# Antibody mutations against alanyl-tRNA synthetase from Granulicella aggregans

Target sequence: MTDTRLTFTSQVTDIRLESRSGLAARWQIALEHTLFTSASSTGTLLAIAPSGARLEVPVLGVVEEDGTVWHIVDKPLTDGTEVTGTLAEFLA

Starting antibody Fv, numbered sequentially along each chain: VH: QVQLQQSGPGLVKPSQTLSLTCTVAGGSISLEEDQWSWIRQPAGKGLEWIGRIEEPPETEYNPSLKSRVTISVDTSKNQFSLRLSSVTAEDTAVYYCARQNTYEDFDIFENRVWGKGTTVTVSS VL: AIRMTQSPSSLSASVGDRVTITCQASQDTGFFDNWYQQKPGKAPKLLIYVAFSWQTGVPSRFSGSGFGTDFTFTISSLQPEDIATYYCQQYVSTPWTFGQGTKLEIK

The two are predicted to dock like this:
Amino acid sequence: MTDTRLTFTSQVTDIRLESRSGLAARWQIALEHTLFTSASSTGTLLAIAPSGARLEVPVLGVVEEDGTVWHIVDKPLTDGTEVTGTLAEFLA
Amino acid sequence: QVQLQQSGPGLVKPSQTLSLTCTVAGGSISLEEDQWSWIRQPAGKGLEWIGRIEEPPETEYNPSLKSRVTISVDTSKNQFSLRLSSVTAEDTAVYYCARQNTYEDFDIFENRVWGKGTTVTVSS
Amino acid sequence: AIRMTQSPSSLSASVGDRVTITCQASQDTGFFDNWYQQKPGKAPKLLIYVAFSWQTGVPSRFSGSGFGTDFTFTISSLQPEDIATYYCQQYVSTPWTFGQGTKLEIK
């Protein structure tokens, strides 16, 4: 396996609703730290429950506001959730 | 399409061991990506998770039943099984086997499959 | 074990009504909550997973929401074929546990 995408571990520190259209919703989540550093950064966040249940949530982009990086997602991840982030792009 | 075919006796005497088998059709048992579970439901009541088997062959059982339950897999027969020892009338229920795939992303359909159930009566 | 408590235990509504069922967990489950439909004599059928996602082929009138300890399942416009018992289920930790069920009837 030659996957060289950057990964990191972090924890969700805040969540806010960005928009809702019918049953579709967009959320923004803050992380304790993040490698999603540009407005066009995309990738995934993976949460794994103690039972082994997994949720992989696409990061559609980011918005920086008052020093906080908000990750745009289509599924909520609650405050305190442990995640593994994977960037869609590789650093040179 | 994966289908689960249940077999086993519908009548068991008290103190005996209940044995049920679930055969996987339309696919192969894979412990790497799937969890294989047993769930039961007494008549007119709710659902109780009995336990599961997953990779590496590792079982986890409901603490309420742990001392009496064994779940096993036979990959050569594409089957997994439930053994519940020392049964009483309180074990009378419909028993379901189930396959659970725990992937939760946009590119993979979650396909959770249940067997049709086996009604088991524990009676003298 | 995490206890799941559903409300109401039974419910009667008319075709076209909006139906809401709630489920409360005794401990934080994050978003790892399923909703099942069970018709008499049949196995449970998964409708909603991770609190708000549809299983393949589930009509859009069914929806789920919530996270943590409080979850809601909604049928936006009740249809005759929706007569069933509905169960929530947590799967954040084992033993996996189900709510006691909500029996839904059509007036």

All structures and binding outcomes here are computed, and none has been tested experimentally.

## Light G30S + V92Y

In CDR-L1, Gly30 grazes target Thr78; in CDR-L3, Val92 hydrogen-bonds through its backbone to target Ser51. What do serine and tyrosine do here?

Result: Predicted binding is improved, and this mutant becomes the template for further mutations. Tyr92 keeps the backbone bonds and adds contact with target Ala49 and Pro50, while Ser30 has no steady partner. The ring's extra coverage probably helps, although neither mutation is tested alone.

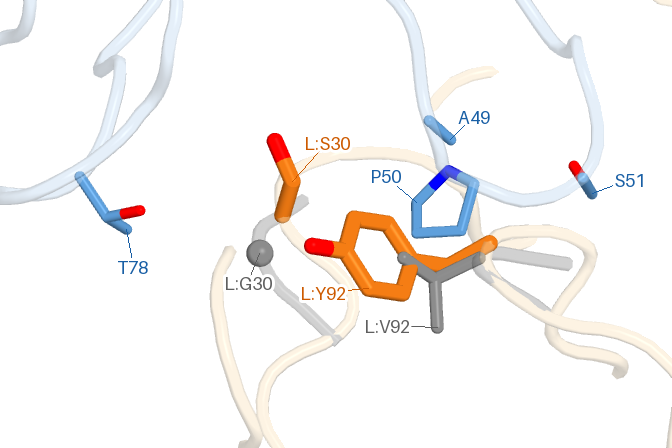
Light G30S + V92Y near target Ala49, Pro50, Ser51 and Thr78, with old side chains gray, new ones orange and target residues blue. The close-ups each come from a single predicted structure, whose polar contacts are dashed; some don't hold up in repeat predictions, and the text doesn't count them.

## Heavy D105F + light Y92L

Asp105 in CDR-H3 sits near the like-charged target Glu56, and Tyr92 covers target Ala49 and Pro50. How do two hydrophobic replacements fare?

Result: Predicted affinity decreases sharply, and no reliable binding mode emerges. Any relief of charge repulsion may be outweighed by the bulk of Phe105 or the loss of the Tyr92 ring.

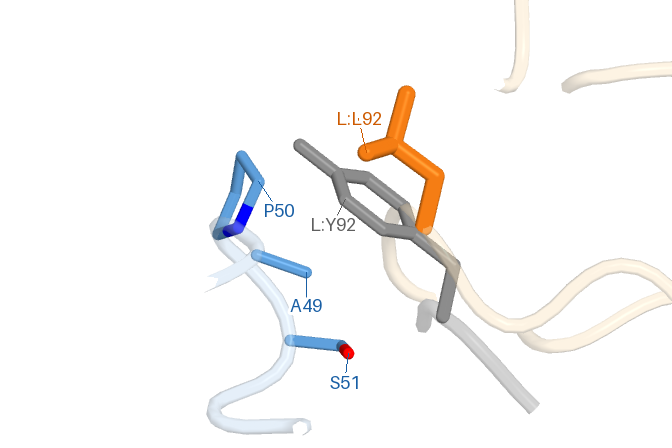
Light Y92L beside target Ala49, Pro50 and Ser51.

## Heavy Y103F + light Y92L

Tyr103 in CDR-H3 rests against target Arg54. What if it loses its hydroxyl while Tyr92, beside target Pro50, becomes leucine?

Result: The pair is predicted to destabilize the complex severely, leaving the pose uncertain. Leu92 is shared with the previous mutant, which casts suspicion on it without proving it responsible.

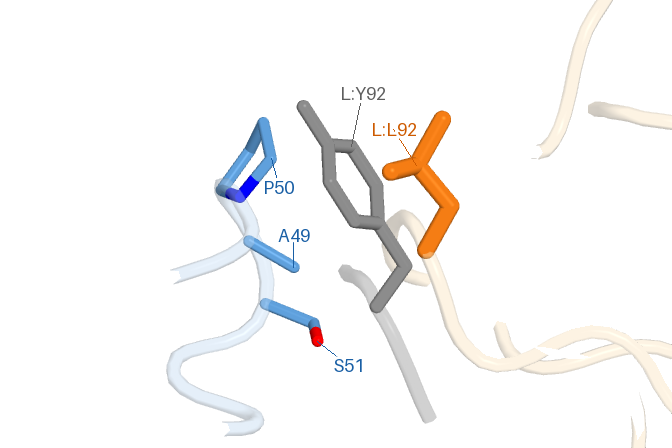
Light Y92L with target Ala49, Pro50 and Ser51.

## Heavy E104Y + light F32M

Glu104 in CDR-H3 forms a backbone bond with target Arg54 and touches Arg54 and Leu55. Phe32 in CDR-L1 lies against target Ala49, Ala53 and Arg54. What follows when one position gains a ring and the other loses one?

Result: Predicted binding is greatly reduced, with no dependable pose. Flexible methionine may cover these strand residues less well than a flat ring, or Tyr104 may crowd them.

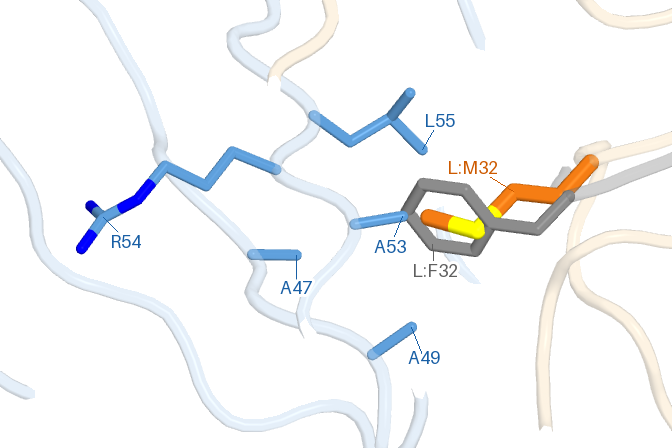
Light F32M near target Ala49, Ala53, Arg54 and Leu55.

## Heavy Y103F + light F31R

Tyr103 touches target Arg54, and Phe31 in CDR-L1 contacts target Leu55 and Leu77. What is the effect of phenylalanine and arginine, respectively?

Result: These mutations are predicted to diminish binding drastically, and the antibody cannot be placed with confidence. A charge beside the target's leucines is a plausible cause, though Phe103 may contribute.

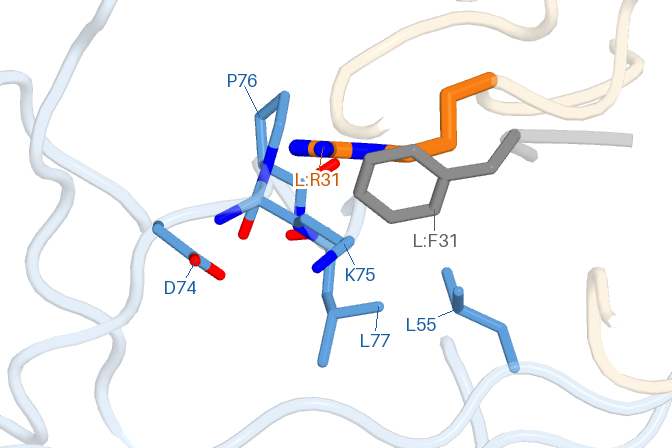
Light F31R, laid onto the template's pose, near target Leu55, Lys75 and Leu77.

## Light F31R + S93Q

Ser93 in CDR-L3 only brushes target Ser51. What happens when glutamine here accompanies arginine in place of Phe31, which meets target Leu55 and Leu77?

Result: Predicted affinity decreases steeply, again without a trustworthy pose. Both Arg31 mutants fare badly, suggesting that this greasy patch, bordered by target Lys75, disfavors a positive charge.

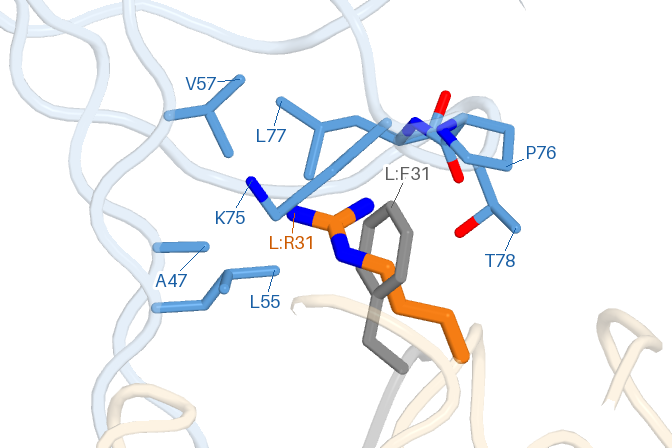
Light F31R, overlaid on the template's pose, among target Leu55, Val57, Lys75 and Leu77.

## Light F32L + T94Y

Phe32 covers target Ala49, Ala53 and Arg54, while Thr94 in CDR-L3 skims target Ser51. How does the complex respond to leucine and tyrosine?

Result: It is predicted to be strongly destabilized, and the pose is unresolved. Both nonaromatic replacements at light 32 accompany large losses, hinting that the ring matters, but Tyr94 could also be at fault.

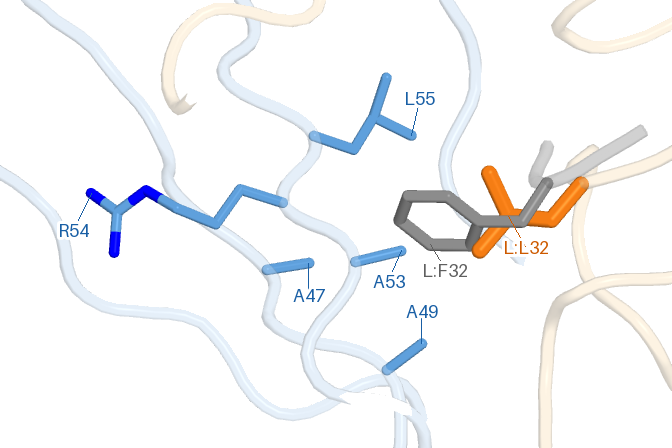
Light F32L facing target Ala49, Ala53, Arg54 and Leu55.

## Heavy Y103I + light V50P

Tyr103 leans on target Arg54; Val50 in CDR-L2 makes no lasting target contact. What do isoleucine and proline bring?

Result: Predicted binding is reduced, so the template stays. Ile103 still reaches target Arg54 and Pro50 of the light chain stays off the target, but light Phe32 loses its Arg54 contact. Proline's rigid backbone might disturb the neighboring loops.

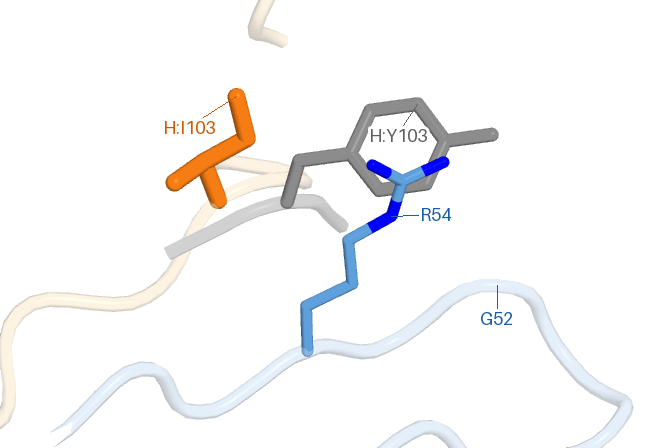
Heavy Y103I near target Gly52 and Arg54.

## Light Y91F

Tyr91 in CDR-L3 touches target Ala53 and bonds through its backbone to target Ser51. Does its hydroxyl matter?

Result: Removing it is predicted to diminish binding. Phe91 retains those contacts, so they do not explain the loss. Elsewhere, heavy Thr102 leaves target Ala53, light Phe32 leaves Arg54 and heavy Asp105 moves away from Glu56, so the hydroxyl may help position nearby loops.

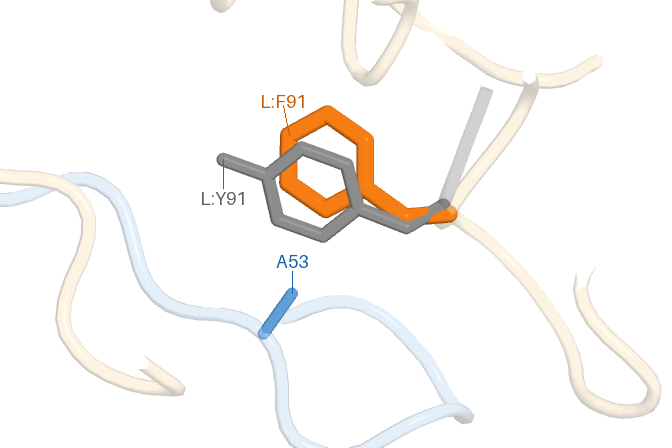
Light Y91F beside target Ala53.

## Light F31I

Phe31 sits against target Leu55 and Leu77. How does a smaller, branched hydrophobic side chain compare?

Result: Predicted affinity increases, making this the new template. Ile31 contacts target Leu55 and Lys75, and light Asp28 and Ser30 gain hydrogen bonds to target Thr78 and Thr81, respectively. Although heavy Glu104 loses some contact with target Arg54, isoleucine seems to let CDR-L1 settle more favorably while keeping the position nonpolar.

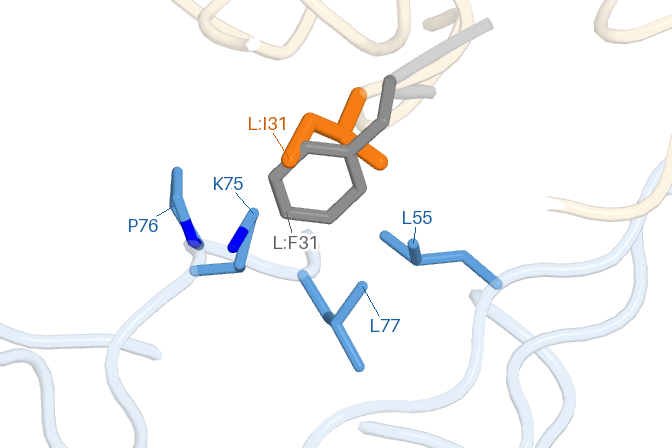
Light F31I among target Leu55, Lys75, Pro76 and Leu77.

## Light F32W + F52D

Phe32 now spans target Ala47, Ala49, Ala53, Arg54 and Leu55, and Phe52 in CDR-L2 touches target Pro76. What comes of a larger ring and an acid?

Result: The pair is predicted to boost binding and is carried forward. Trp32 covers the same residues, Asp52 forms a salt bridge with target Lys75, and light Ser53 hydrogen-bonds to that lysine too. Light Ser30 switches from target Thr81 to Thr78, while Ile31 leaves Leu55. Charge pairing and a broader ring could both contribute.

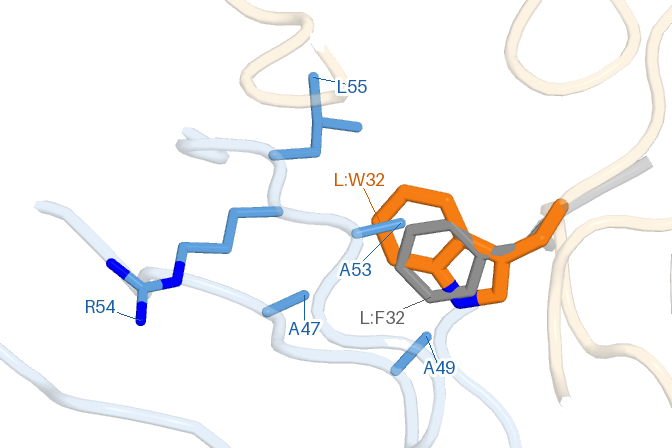
Light F32W against target Ala47, Ala49, Ala53, Arg54 and Leu55.

## Heavy D105S + light T94V

Asp105 remains close to the acidic target Glu56, and Thr94 is at the fringe of target Ser51. What changes with serine and valine?

Result: Predicted binding is essentially unchanged, and the template is kept. Ser105 has no steady contact, and Val94 stays marginal. The removed repulsion apparently costs little.

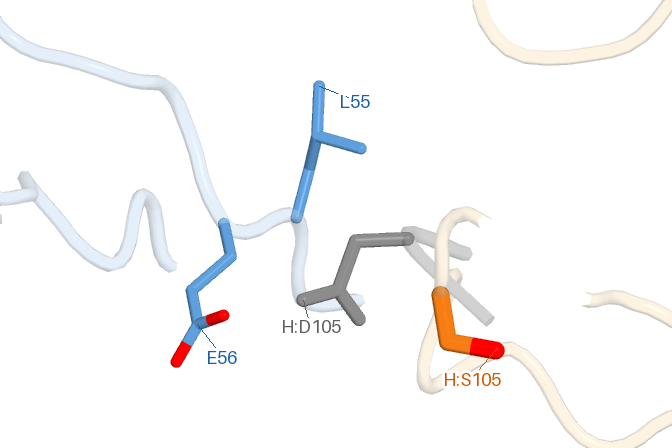
Heavy D105S near target Leu55 and Glu56.

## Heavy Y103R

Tyr103 contacts target Leu46 and Arg54 in this template. How does arginine behave there?

Result: Predicted affinity stays about level, so the mutation is not adopted. Arg103 loses Leu46 but still lies along target Arg54 despite their like charges, suggesting a tolerant position.

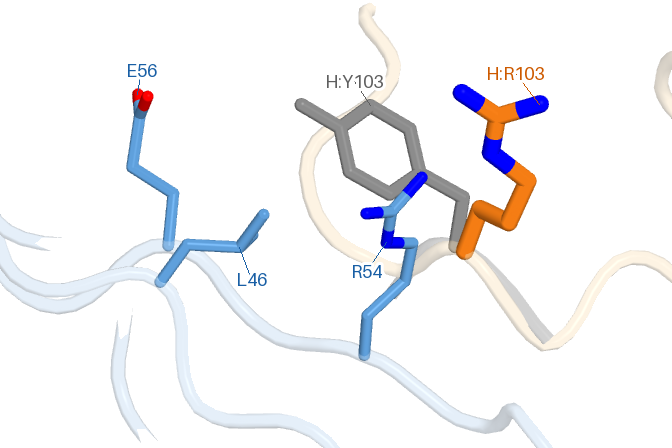
Heavy Y103R with target Leu46, Arg54 and Glu56.

## Heavy E104F + light Y91K

Glu104 has a backbone bond to target Arg54 and touches Leu55; Tyr91 meets target Ser51 and Ala53. What do phenylalanine and lysine do?

Result: They are predicted to destabilize the complex markedly. Phe104 contacts target Glu56 instead, and Lys91 keeps the Ser51 bond but loses Ala53. Heavy Thr102 and position 104 both lose their backbone bonds to target Arg54. New hydrogen bonds from heavy Gln35 to target Gly52 and light Trp96 to Ser51 apparently cannot compensate.

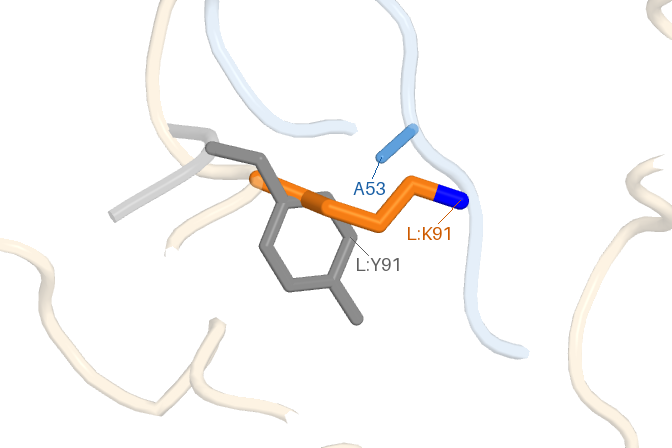
Light Y91K beside target Ala53.

## Light D52Q + Y91Q

Asp52 pairs with target Lys75, and Tyr91 rests on target Ala53. Is glutamine a help or a hindrance at these sites?

Result: Predicted binding is reduced, and the pose shifts. Gln52 touches target Pro76 with no salt bridge, while Gln91 holds Ser51 but not Ala53. The heavy chain's backbone bonds to target Arg54 also disappear. Losing the charge, the ring or both may be responsible.

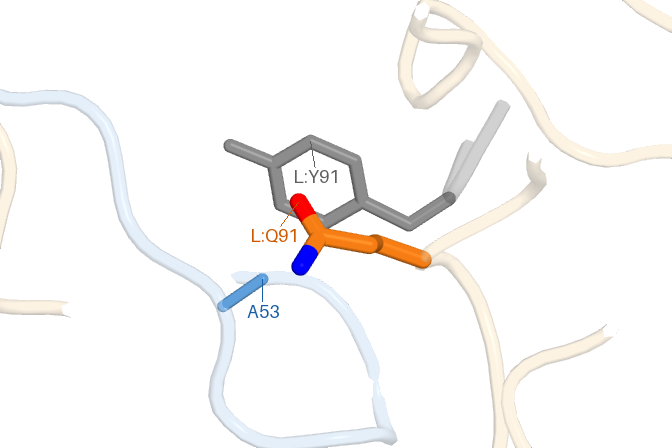
Light Y91Q near target Ala53.

## Heavy Y103T + R112L

Tyr103 touches target Leu46 and Arg54, whereas Arg112, also in CDR-H3, has no consistent target contact. What do threonine and leucine change?

Result: Predicted binding is about the same, and the template stands. Neither new residue steadily touches the target. The heavy chain's backbone bonds to target Arg54 are lost, perhaps offset by new contacts such as heavy Ile108 with target Ala53 and light Ser30 with Thr81.

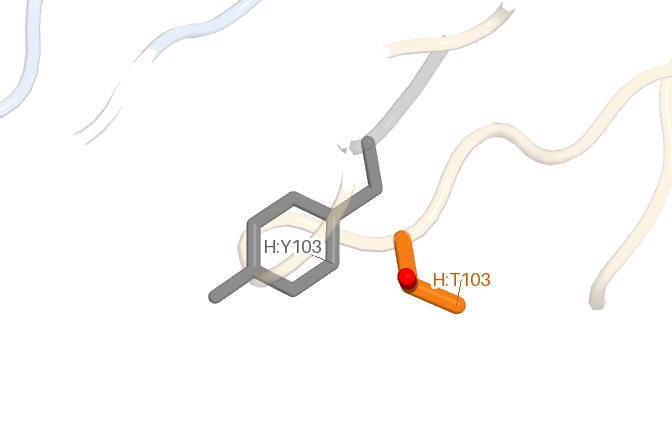
Heavy Y103T, with the template laid onto the mutant's pose and no target residue close enough to draw.

## Heavy Y103T

What happens when threonine alone replaces Tyr103 against target Leu46 and Arg54?

Result: Predicted affinity is effectively unchanged, and Tyr103 is retained. Thr103 keeps only the Arg54 contact, implying that the ring adds little in this template.

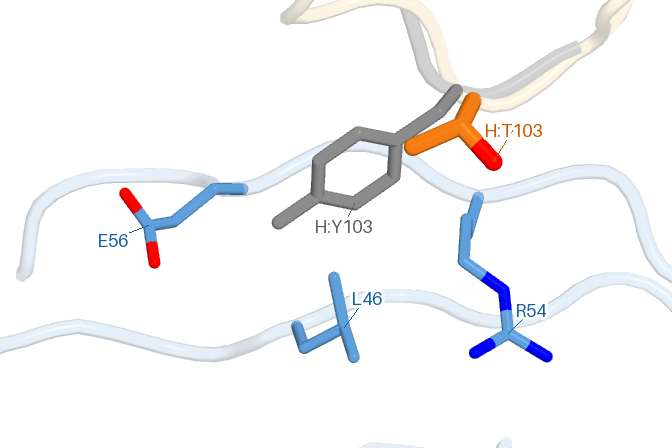
Heavy Y103T near target Leu46, Arg54 and Glu56.

## What the predictions favor for this target

The best design carries light G30S + F31I + F32W + F52D + V92Y. Its predicted binding is greatly improved over the start, with a confidently modelled interface.

Its sequence: VH: QVQLQQSGPGLVKPSQTLSLTCTVAGGSISLEEDQWSWIRQPAGKGLEWIGRIEEPPETEYNPSLKSRVTISVDTSKNQFSLRLSSVTAEDTAVYYCARQNTYEDFDIFENRVWGKGTTVTVSS VL: AIRMTQSPSSLSASVGDRVTITCQASQDTSIWDNWYQQKPGKAPKLLIYVADSWQTGVPSRFSGSGFGTDFTFTISSLQPEDIATYYCQQYYSTPWTFGQGTKLEIK

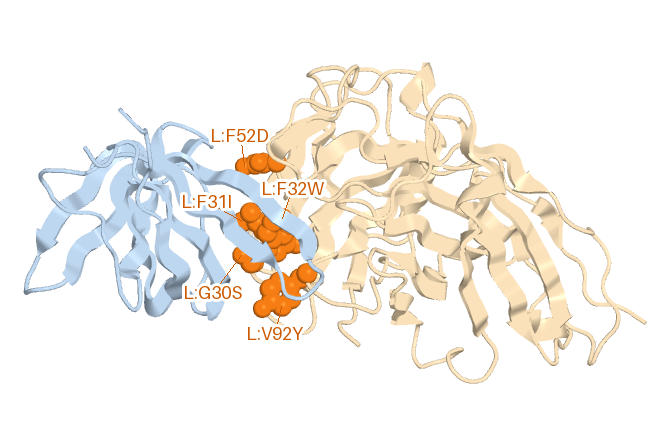
The final complex, with the target pale blue, the antibody pale orange and side chains that differ from the start as orange spheres.

The predictions favor aromatic coverage of the target from Ala47 to Leu55: tryptophan at light 32 over the alanine-rich strands, tyrosine at light 91 against Ala53, and tyrosine at light 92 against Pro50. Backbone hydrogen bonds join light 91 and 92 to target Ser51, and heavy 102 and 104 to target Arg54.

Along the target's Lys75 to Thr78 loop, they favor compact, nonpolar isoleucine at light 31, an acid at light 52 facing Lys75, and small polar residues at light 28 and 30 for Thr78. Light Phe67, in the framework, adds contact with target Trp27, Pro76 and Thr78.

Heavy 103 accepts arginine or threonine, and serine at heavy 105 appears neutral. Replacing light Tyr91, even with phenylalanine, lowers predicted binding. Arginine at light 31, leucine or methionine at light 32, leucine at light 92 and aromatics at heavy 104 also look best avoided, though each appears only alongside another mutation.